A phenylalanine directly after the cysteine of the phosphate-binding loop is the landmark of this site on a protein-tyrosine-phosphatase from flowering plants (Mesangiospermae). The binder is a 64-residue minibinder that lays two helices across the site. All structures and binding outcomes here are predicted by computation, and none is measured in an assay.

Target sequence: MPYLVRENLFIGNIGDAAEVLQNGSSDITHILSMLSTASISIFSEWRSGLTIPTKEIKTHYVGASETEDDSASEDESTELSSSAMSPGKVLYSLEYAGKDLKVVRMAVPMRDMESENLLDHLDVCLNFIDESRKKGSVLVHCFAGVSRSATIITAYLMRSEHLSQEDALLSLRQSCEFVCPNDGFLDQLKMFEEMGFKVDRSCSIYKRFRLKVLGKLSSFSFYA

Starting binder: NKIKKKIKLLKIVIKETKEDIKNEEKRLKKFGTGNEGLKKIIEFLKKMLEILKKEYDEAVKEAQ

The predicted pose of the binder on its target:
Amino acid sequence: MPYLVRENLFIGNIGDAAEVLQNGSSDITHILSMLSTASISIFSEWRSGLTIPTKEIKTHYVGASETEDDSASEDESTELSSSAMSPGKVLYSLEYAGKDLKVVRMAVPMRDMESENLLDHLDVCLNFIDESRKKGSVLVHCFAGVSRSATIITAYLMRSEHLSQEDALLSLRQSCEFVCPNDGFLDQLKMFEEMGFKVDRSCSIYKRFRLKVLGKLSSFSFYA
Amino acid sequence: NKIKKKIKLLKIVIKETKEDIKNEEKRLKKFGTGNEGLKKIIEFLKKMLEILKKEYDEAVKEAQ
């Protein structure tokens, strides 16, 4: 069962999302899913013998332009490095889903790992939550409902209510006592707070984040 | 083909779910007592793992 955090804002696990998509909900009109890429793929075919209807709206890739609603033509193929060949670098996907295609779902590929880049997803996640709450109610969930979804909601409360990371997490725990963002996510929320609840890629805080969190990505695993 | 891709994805999600269970069991030990919400999360994860294992076994059998 999903937990009410604020008016029109719920937290839950993947079972809560599945219930909404299969049986509908009088309350929930939007879903924000933070799942690994493998989990996103599996849940289009989840529950053997039952297919949840979906209709794709948009898939946004890392580094893609935000300027086009009608543009499928990206000029990034012109002079983009060979890194433009990296499939699966999805920032988010957006779709109609569920019974009668009544739910709007944003899926964000994210593992529950301290090395995951949370900061780069925050703006799209928080904007989706804010717009969804104006139109209906949003369920923010991950697989277990403990870390990823809790992190995103904590960030949303920090920005929307001008709360410290500690106070926002404390407030969330009053509704959902078991939530526990991983330590890497907590570090990134502190950086988000220090940046004034905006992710600014040009500032020294963000550059430090790239070294501390993503510096593990520059290790030997990519130099073979 | 689609069934081989499904098997590969199921292996990944099963591994992720096992790791989630391990992490939540560590958290339950650390806090030591009475977190009924966390116990319910662990039960949910174990149920999901059994569903995923069943899906995996069926996919492997179908691929034969």

That landmark is the target's Phe143. Substitutions are always in the binder, and each variant is compared with the parent sequence, meaning the best design so far.

Problem. A variant combines L9A and E58D. Binder Leu9, in the first helix, lies against target Ala38, Ser41 and Ile42, while Glu58, in the second, grazes target Ser48. How does it compare with the starting binder?

Solution. Predicted affinity is about the same, and the parent sequence stays. Ala9 still reaches target Ala38 and Ile42 but not Ser41, and Asp58 has no lasting contact. Binder Val13 gains target Ser39, while binder Glu55 stops resting against Ser48. The full bulk of leucine seems dispensable here.

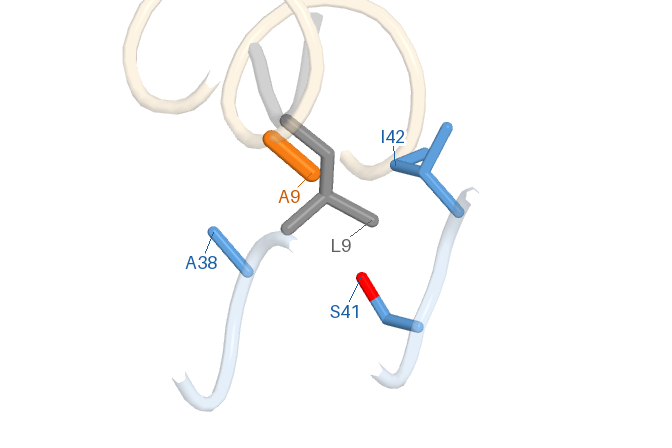
L9A beside target Ala38, Ser41 and Ile42, with the old side chain in gray, the new one in orange and target residues in blue. The close-ups each come from a single predicted structure, whose polar contacts are dashed; the discussion ignores those that don't recur across predictions.

Problem. Binder Asp20, in the first helix, sits close to target Asp112, which carries the same charge. What does D20M do?

Solution. This variant is a better predicted binder and becomes the parent sequence. Met20 settles against target Phe143, although binder Glu55 loses its contacts with target Ser48. The likely benefit is twofold: a repulsion between acids disappears, and a flexible nonpolar side chain covers an aromatic ring.

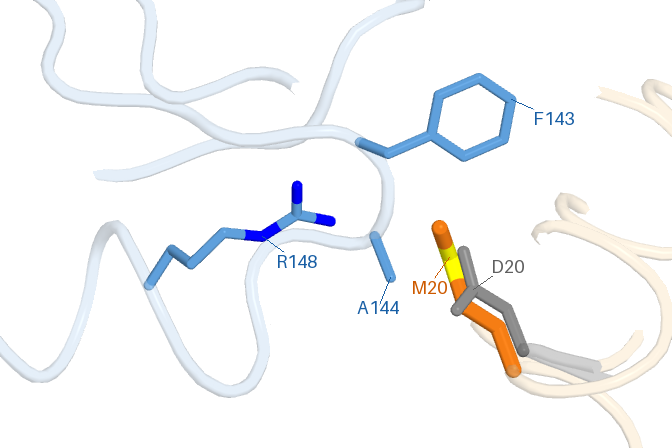
D20M with target Phe143, Ala144 and Arg148.

Problem. In the first helix, binder Glu24 rests on target Val146, and Arg27 on target Cys180. What follows from E24R together with R27P?

Solution. The pair is expected to reduce affinity and is not kept. Arg24 holds on to Val146 and forms a salt bridge with target Asp112, but Pro27 makes no stable contact. Proline lacks the backbone NH that a helix needs, so it may cost more than the salt bridge returns, though the two effects cannot be separated.

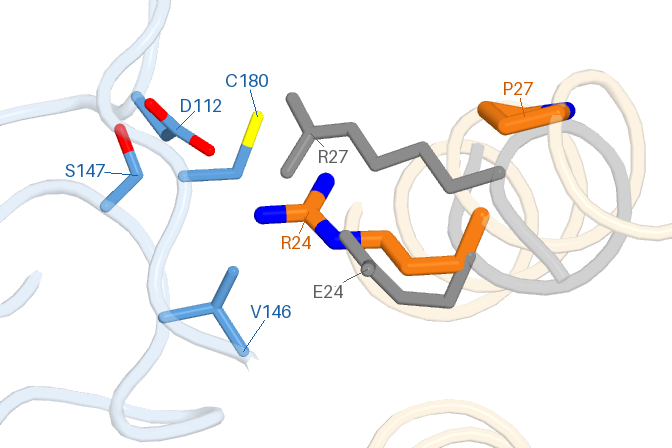
E24R and R27P with target Asp112, Val146, Ser147 and Cys180.

Problem. Binder Leu9 touches target Ala38, Ser41 and Ile42, and Phe44, in the second helix, lies over target Asn13, Ile14 and Gly15. How does a variant with L9V and F44Y fare?

Solution. It is predicted to bind much more weakly, so the parent sequence stands. Val9 loses Ser41. Tyr44 stays against Asn13 and Ile14 and now meets Gly15 through a hydrogen bond to its backbone. Since alanine was tolerated at position 9, suspicion falls on the tyrosine, whose hydroxyl may crowd a close fit, but this variant does not isolate it.

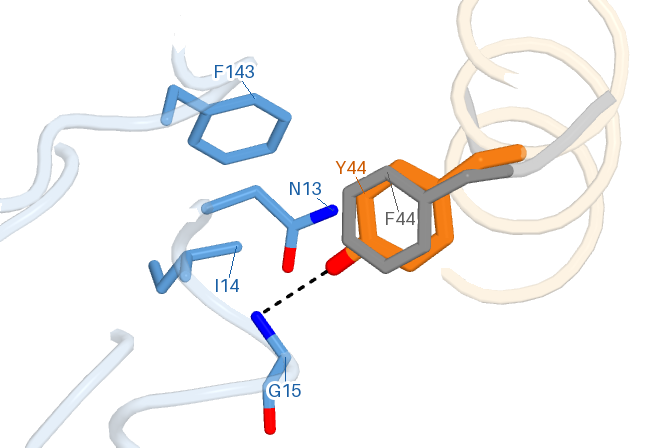
F44Y with target Asn13, Ile14, Gly15 and Phe143.

Problem. Binder Lys5 has no regular partner on the target, while Glu16, in the same helix, hydrogen-bonds to target Ser36. What is the effect of K5N with E16Y?

Solution. Predicted affinity is far lower, and the variant is dropped. The binder cannot be placed on the target with confidence, so no new contacts can be described. Exchanging a hydrogen-bonding carboxylate for a bulky ring is a plausible cause, although K5N may contribute.

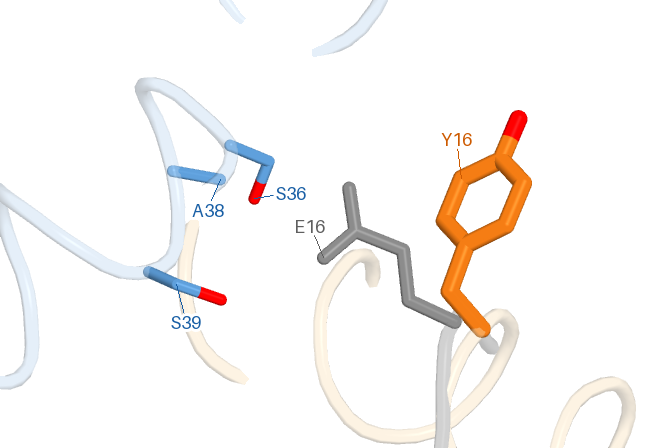
E16Y, laid onto the parent sequence's pose, with target Ser36, Ala38 and Ser39.

Problem. Binder Asn35, in the loop between the helices, brushes target Glu177 and Phe178. Binder Glu43, in the second helix, has no consistent contact. What happens with N35S and E43R?

Solution. The variant is predicted to bind about as tightly as the parent sequence, which is retained. Neither Ser35 nor Arg43 engages the target steadily. Both positions appear peripheral, which would explain why even a charge reversal passes unnoticed.

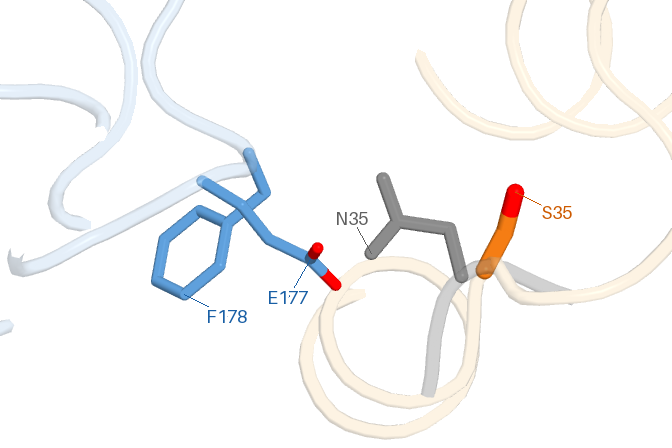
N35S with target Glu177 and Phe178.

Problem. The ring of binder Phe44 covers target Asn13, Ile14 and Gly15. How does F44L compare?

Solution. It is a much poorer predicted binder and is set aside. Leu44 reaches only Asn13, and a new contact between binder Met48 and target Ile14 does not make up the loss. Nonpolar character alone seems insufficient: a broad, flat ring can probably lie close against the backbone at Gly15 in a way that branched leucine cannot.

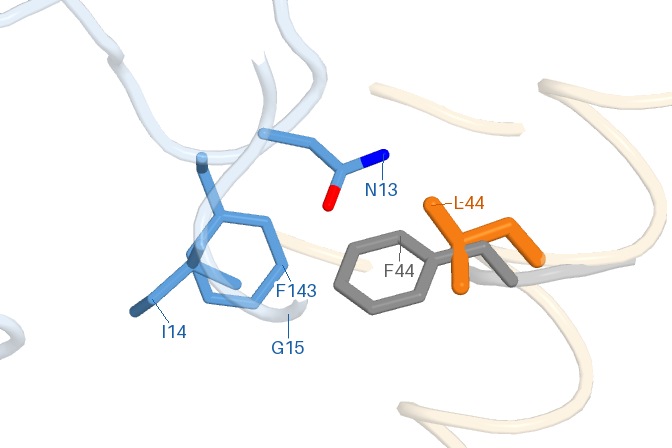
F44L with target Asn13, Ile14, Gly15 and Phe143.

Problem. Binder Ile51, in the second helix, leans on target Trp46. What comes of I51M?

Solution. Predicted affinity is essentially unchanged, and the substitution is not adopted. Met51 touches the same tryptophan, suggesting that either nonpolar side chain serves, whether branched or straight.

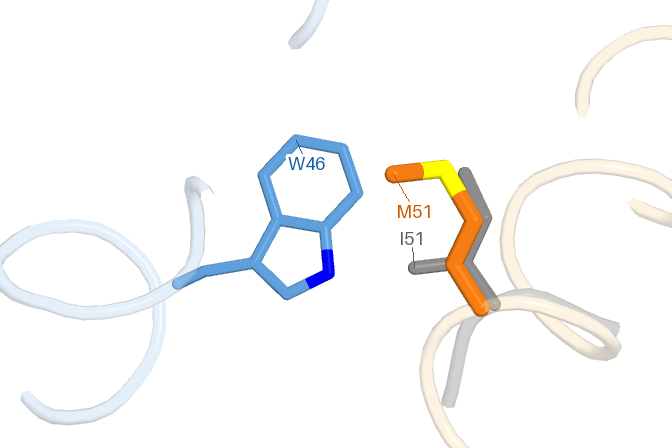
I51M with target Trp46.

Problem. Binder Glu24 lies against the nonpolar side chain of target Val146. What is predicted for E24L?

Solution. The variant is predicted to bind more weakly, and Glu24 stays. Leu24 also lies against Val146, so the contacts do not explain the loss. A nonpolar neighbor on the target is no guarantee that a nonpolar substitution will help.

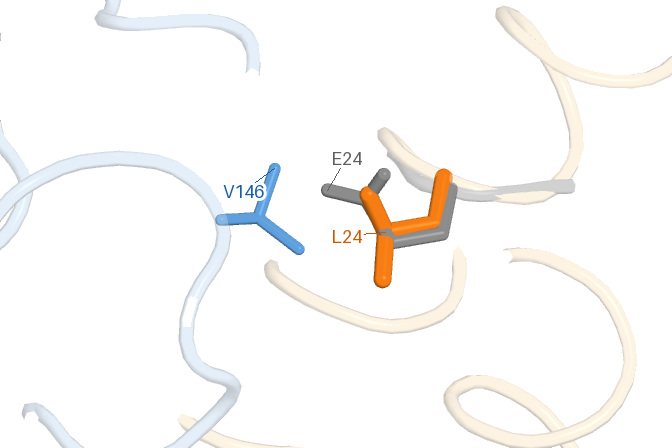
E24L with target Val146.

Problem. Binder Leu9 sits against target Ala38, Ser41 and Ile42. How does the polar substitution L9N fare?

Solution. It is neither a better nor a poorer predicted binder, and the parent sequence is unchanged. Asn9 keeps Ala38 and Ile42 and hydrogen-bonds to Ser41, while binder Val13 gains target Ser39 and Phe143. The hydrogen bond may merely repay the cost of taking an amide out of water. As with alanine, the position looks permissive.

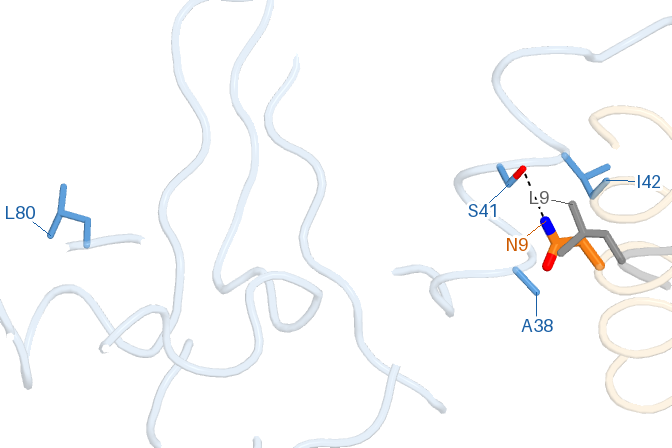
L9N with target Ala38, Ser41, Ile42 and Leu80.

Problem. Binder Lys6, near the start of the first helix, makes only glancing contact with target Ile42. What does K6T do?

Solution. It is expected to leave affinity much as it is, and Lys6 remains. Thr6 skims Ile42 just as lightly, so neither length nor positive charge appears essential at this edge.

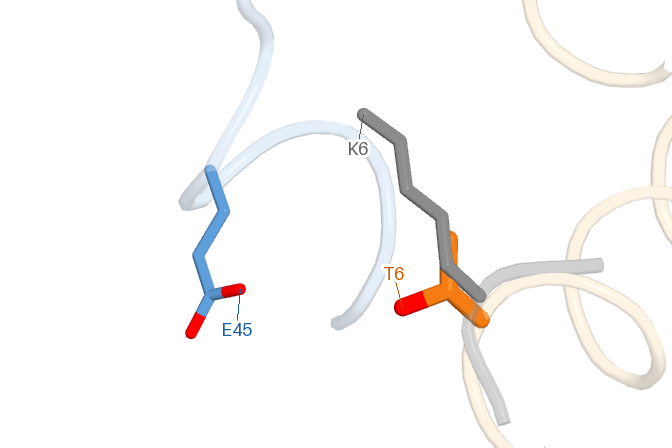
K6T with target Glu45.

Problem. Binder Lys5 makes no sustained contact with the target. What follows from reversing its charge with K5E?

Solution. Predicted affinity holds level, and the parent sequence is kept. Glu5 also stays clear of the target. This tolerance points toward E16Y as the main source of the earlier loss with K5N, although asparagine itself is never tested alone.

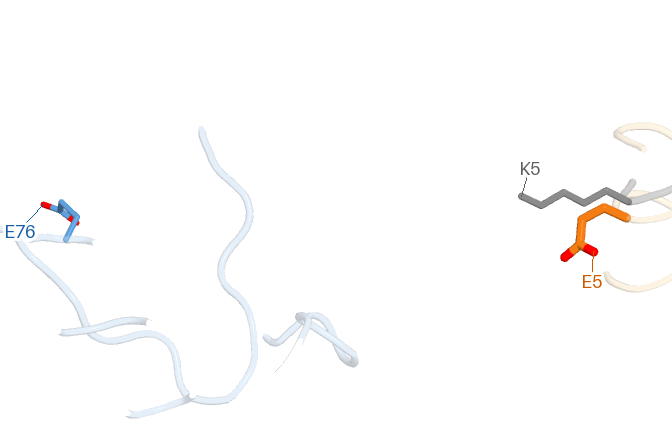
K5E with target Glu76.

Problem. In the second helix, binder Ile41 lies against target Val146 and Phe178, and Glu55 hydrogen-bonds to target Trp46 in the current parent sequence. How do I41V and E55M fare together?

Solution. Together they are expected to enhance affinity, and both pass into the new parent sequence. Val41 keeps Val146 and Phe178, while Met55 gives up the hydrogen bond and only grazes target Ile42. Elsewhere, the backbone of binder Gly37 gains a hydrogen bond to target Glu177, and binder Met48 reaches target Ile14. The smaller valine may let the helix sit closer, but neither substitution can be credited alone.

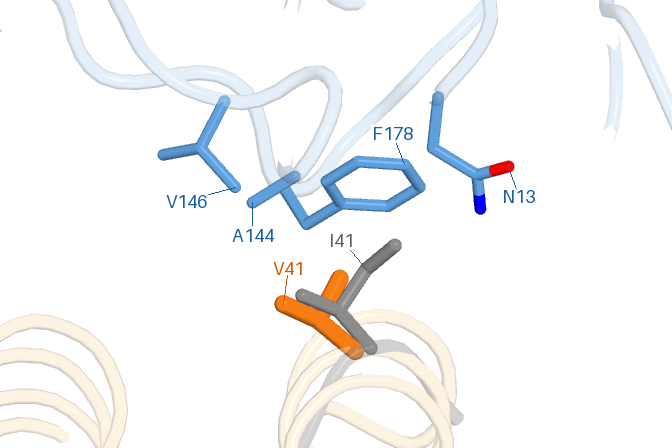
I41V with target Asn13, Ala144, Val146 and Phe178.

Problem. Binder Phe44 still spans target Asn13, Ile14 and Gly15. What is the effect of F44R?

Solution. Predicted affinity is far lower, and phenylalanine stays. Arg44 makes only faint contact with target Met1, Tyr3 and Asn13, leaving Ile14 and Gly15 behind. A charged, flexible side chain presumably favors water over this patch. Together, the tyrosine, leucine and arginine variants suggest a site that suits an unadorned aromatic ring.

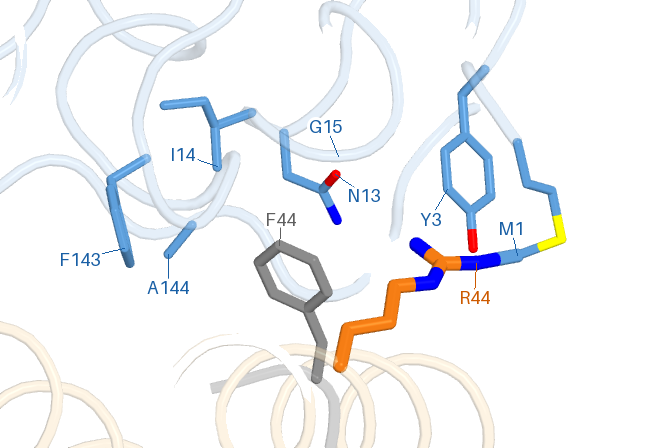
F44R with target Asn13, Ile14, Gly15 and Phe143 among the surrounding residues.

Problem. In the present parent sequence, binder Ile51 has no persistent contact with the target. What does I51M do in this setting?

Solution. The variant is predicted to bind about equally well and is not carried forward. Met51 reaches target Phe43 and Trp46, but binder Met48 loses target Ile14. The gain and the loss may simply cancel.

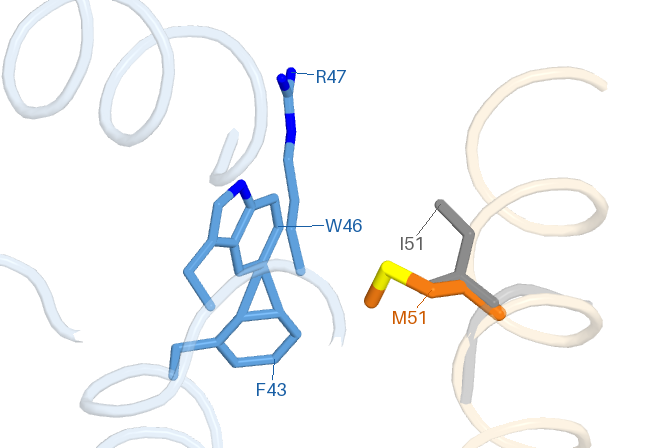
I51M with target Phe43, Trp46 and Arg47.

The best design overall carries D20M, I41V and E55M. It is a better predicted binder than the starting design, and its interface is modelled with confidence.

Final binder: NKIKKKIKLLKIVIKETKEMIKNEEKRLKKFGTGNEGLKKVIEFLKKMLEILKKMYDEAVKEAQ

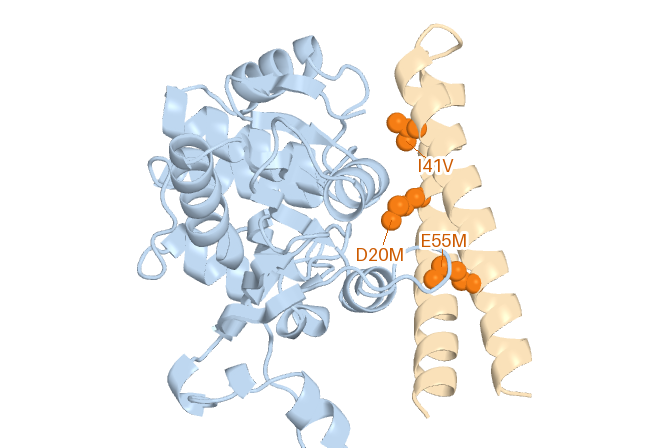
The whole final complex, with the target in pale blue, the binder in pale orange and side chains that differ from the start as orange spheres.

The predictions favor a largely nonpolar core around target Phe143, supplied by binder Thr17, Met20, Leu45 and Met48, with methionine preferred to aspartate at position 20, near target Asp112. The clearest preference is for phenylalanine at binder position 44, over target Asn13, Ile14 and Gly15. Binder Val41, favored in combination with Met55, covers target Val146 and Phe178, while binder Leu9, Leu10, Ile12 and Val13 cover the target helix bearing Ala38 and Ile42.

Around this core, the predictions favor keeping the binder's polar residues: Glu16, which hydrogen-bonds to target Ser36; Glu24; and Arg27, which in the final model rests on target Cys180 and hydrogen-bonds to the backbone of Phe178. Binder positions 5, 9, 35, 43, 51 and 58 appear to allow some change, as does position 6, despite a salt bridge from Lys6 to target Glu45 in the final model. The predictions argue against leucine or arginine at binder position 44 and leucine at 24, and, less certainly because each came with a second substitution, against tyrosine at 16 or 44 and proline at 27.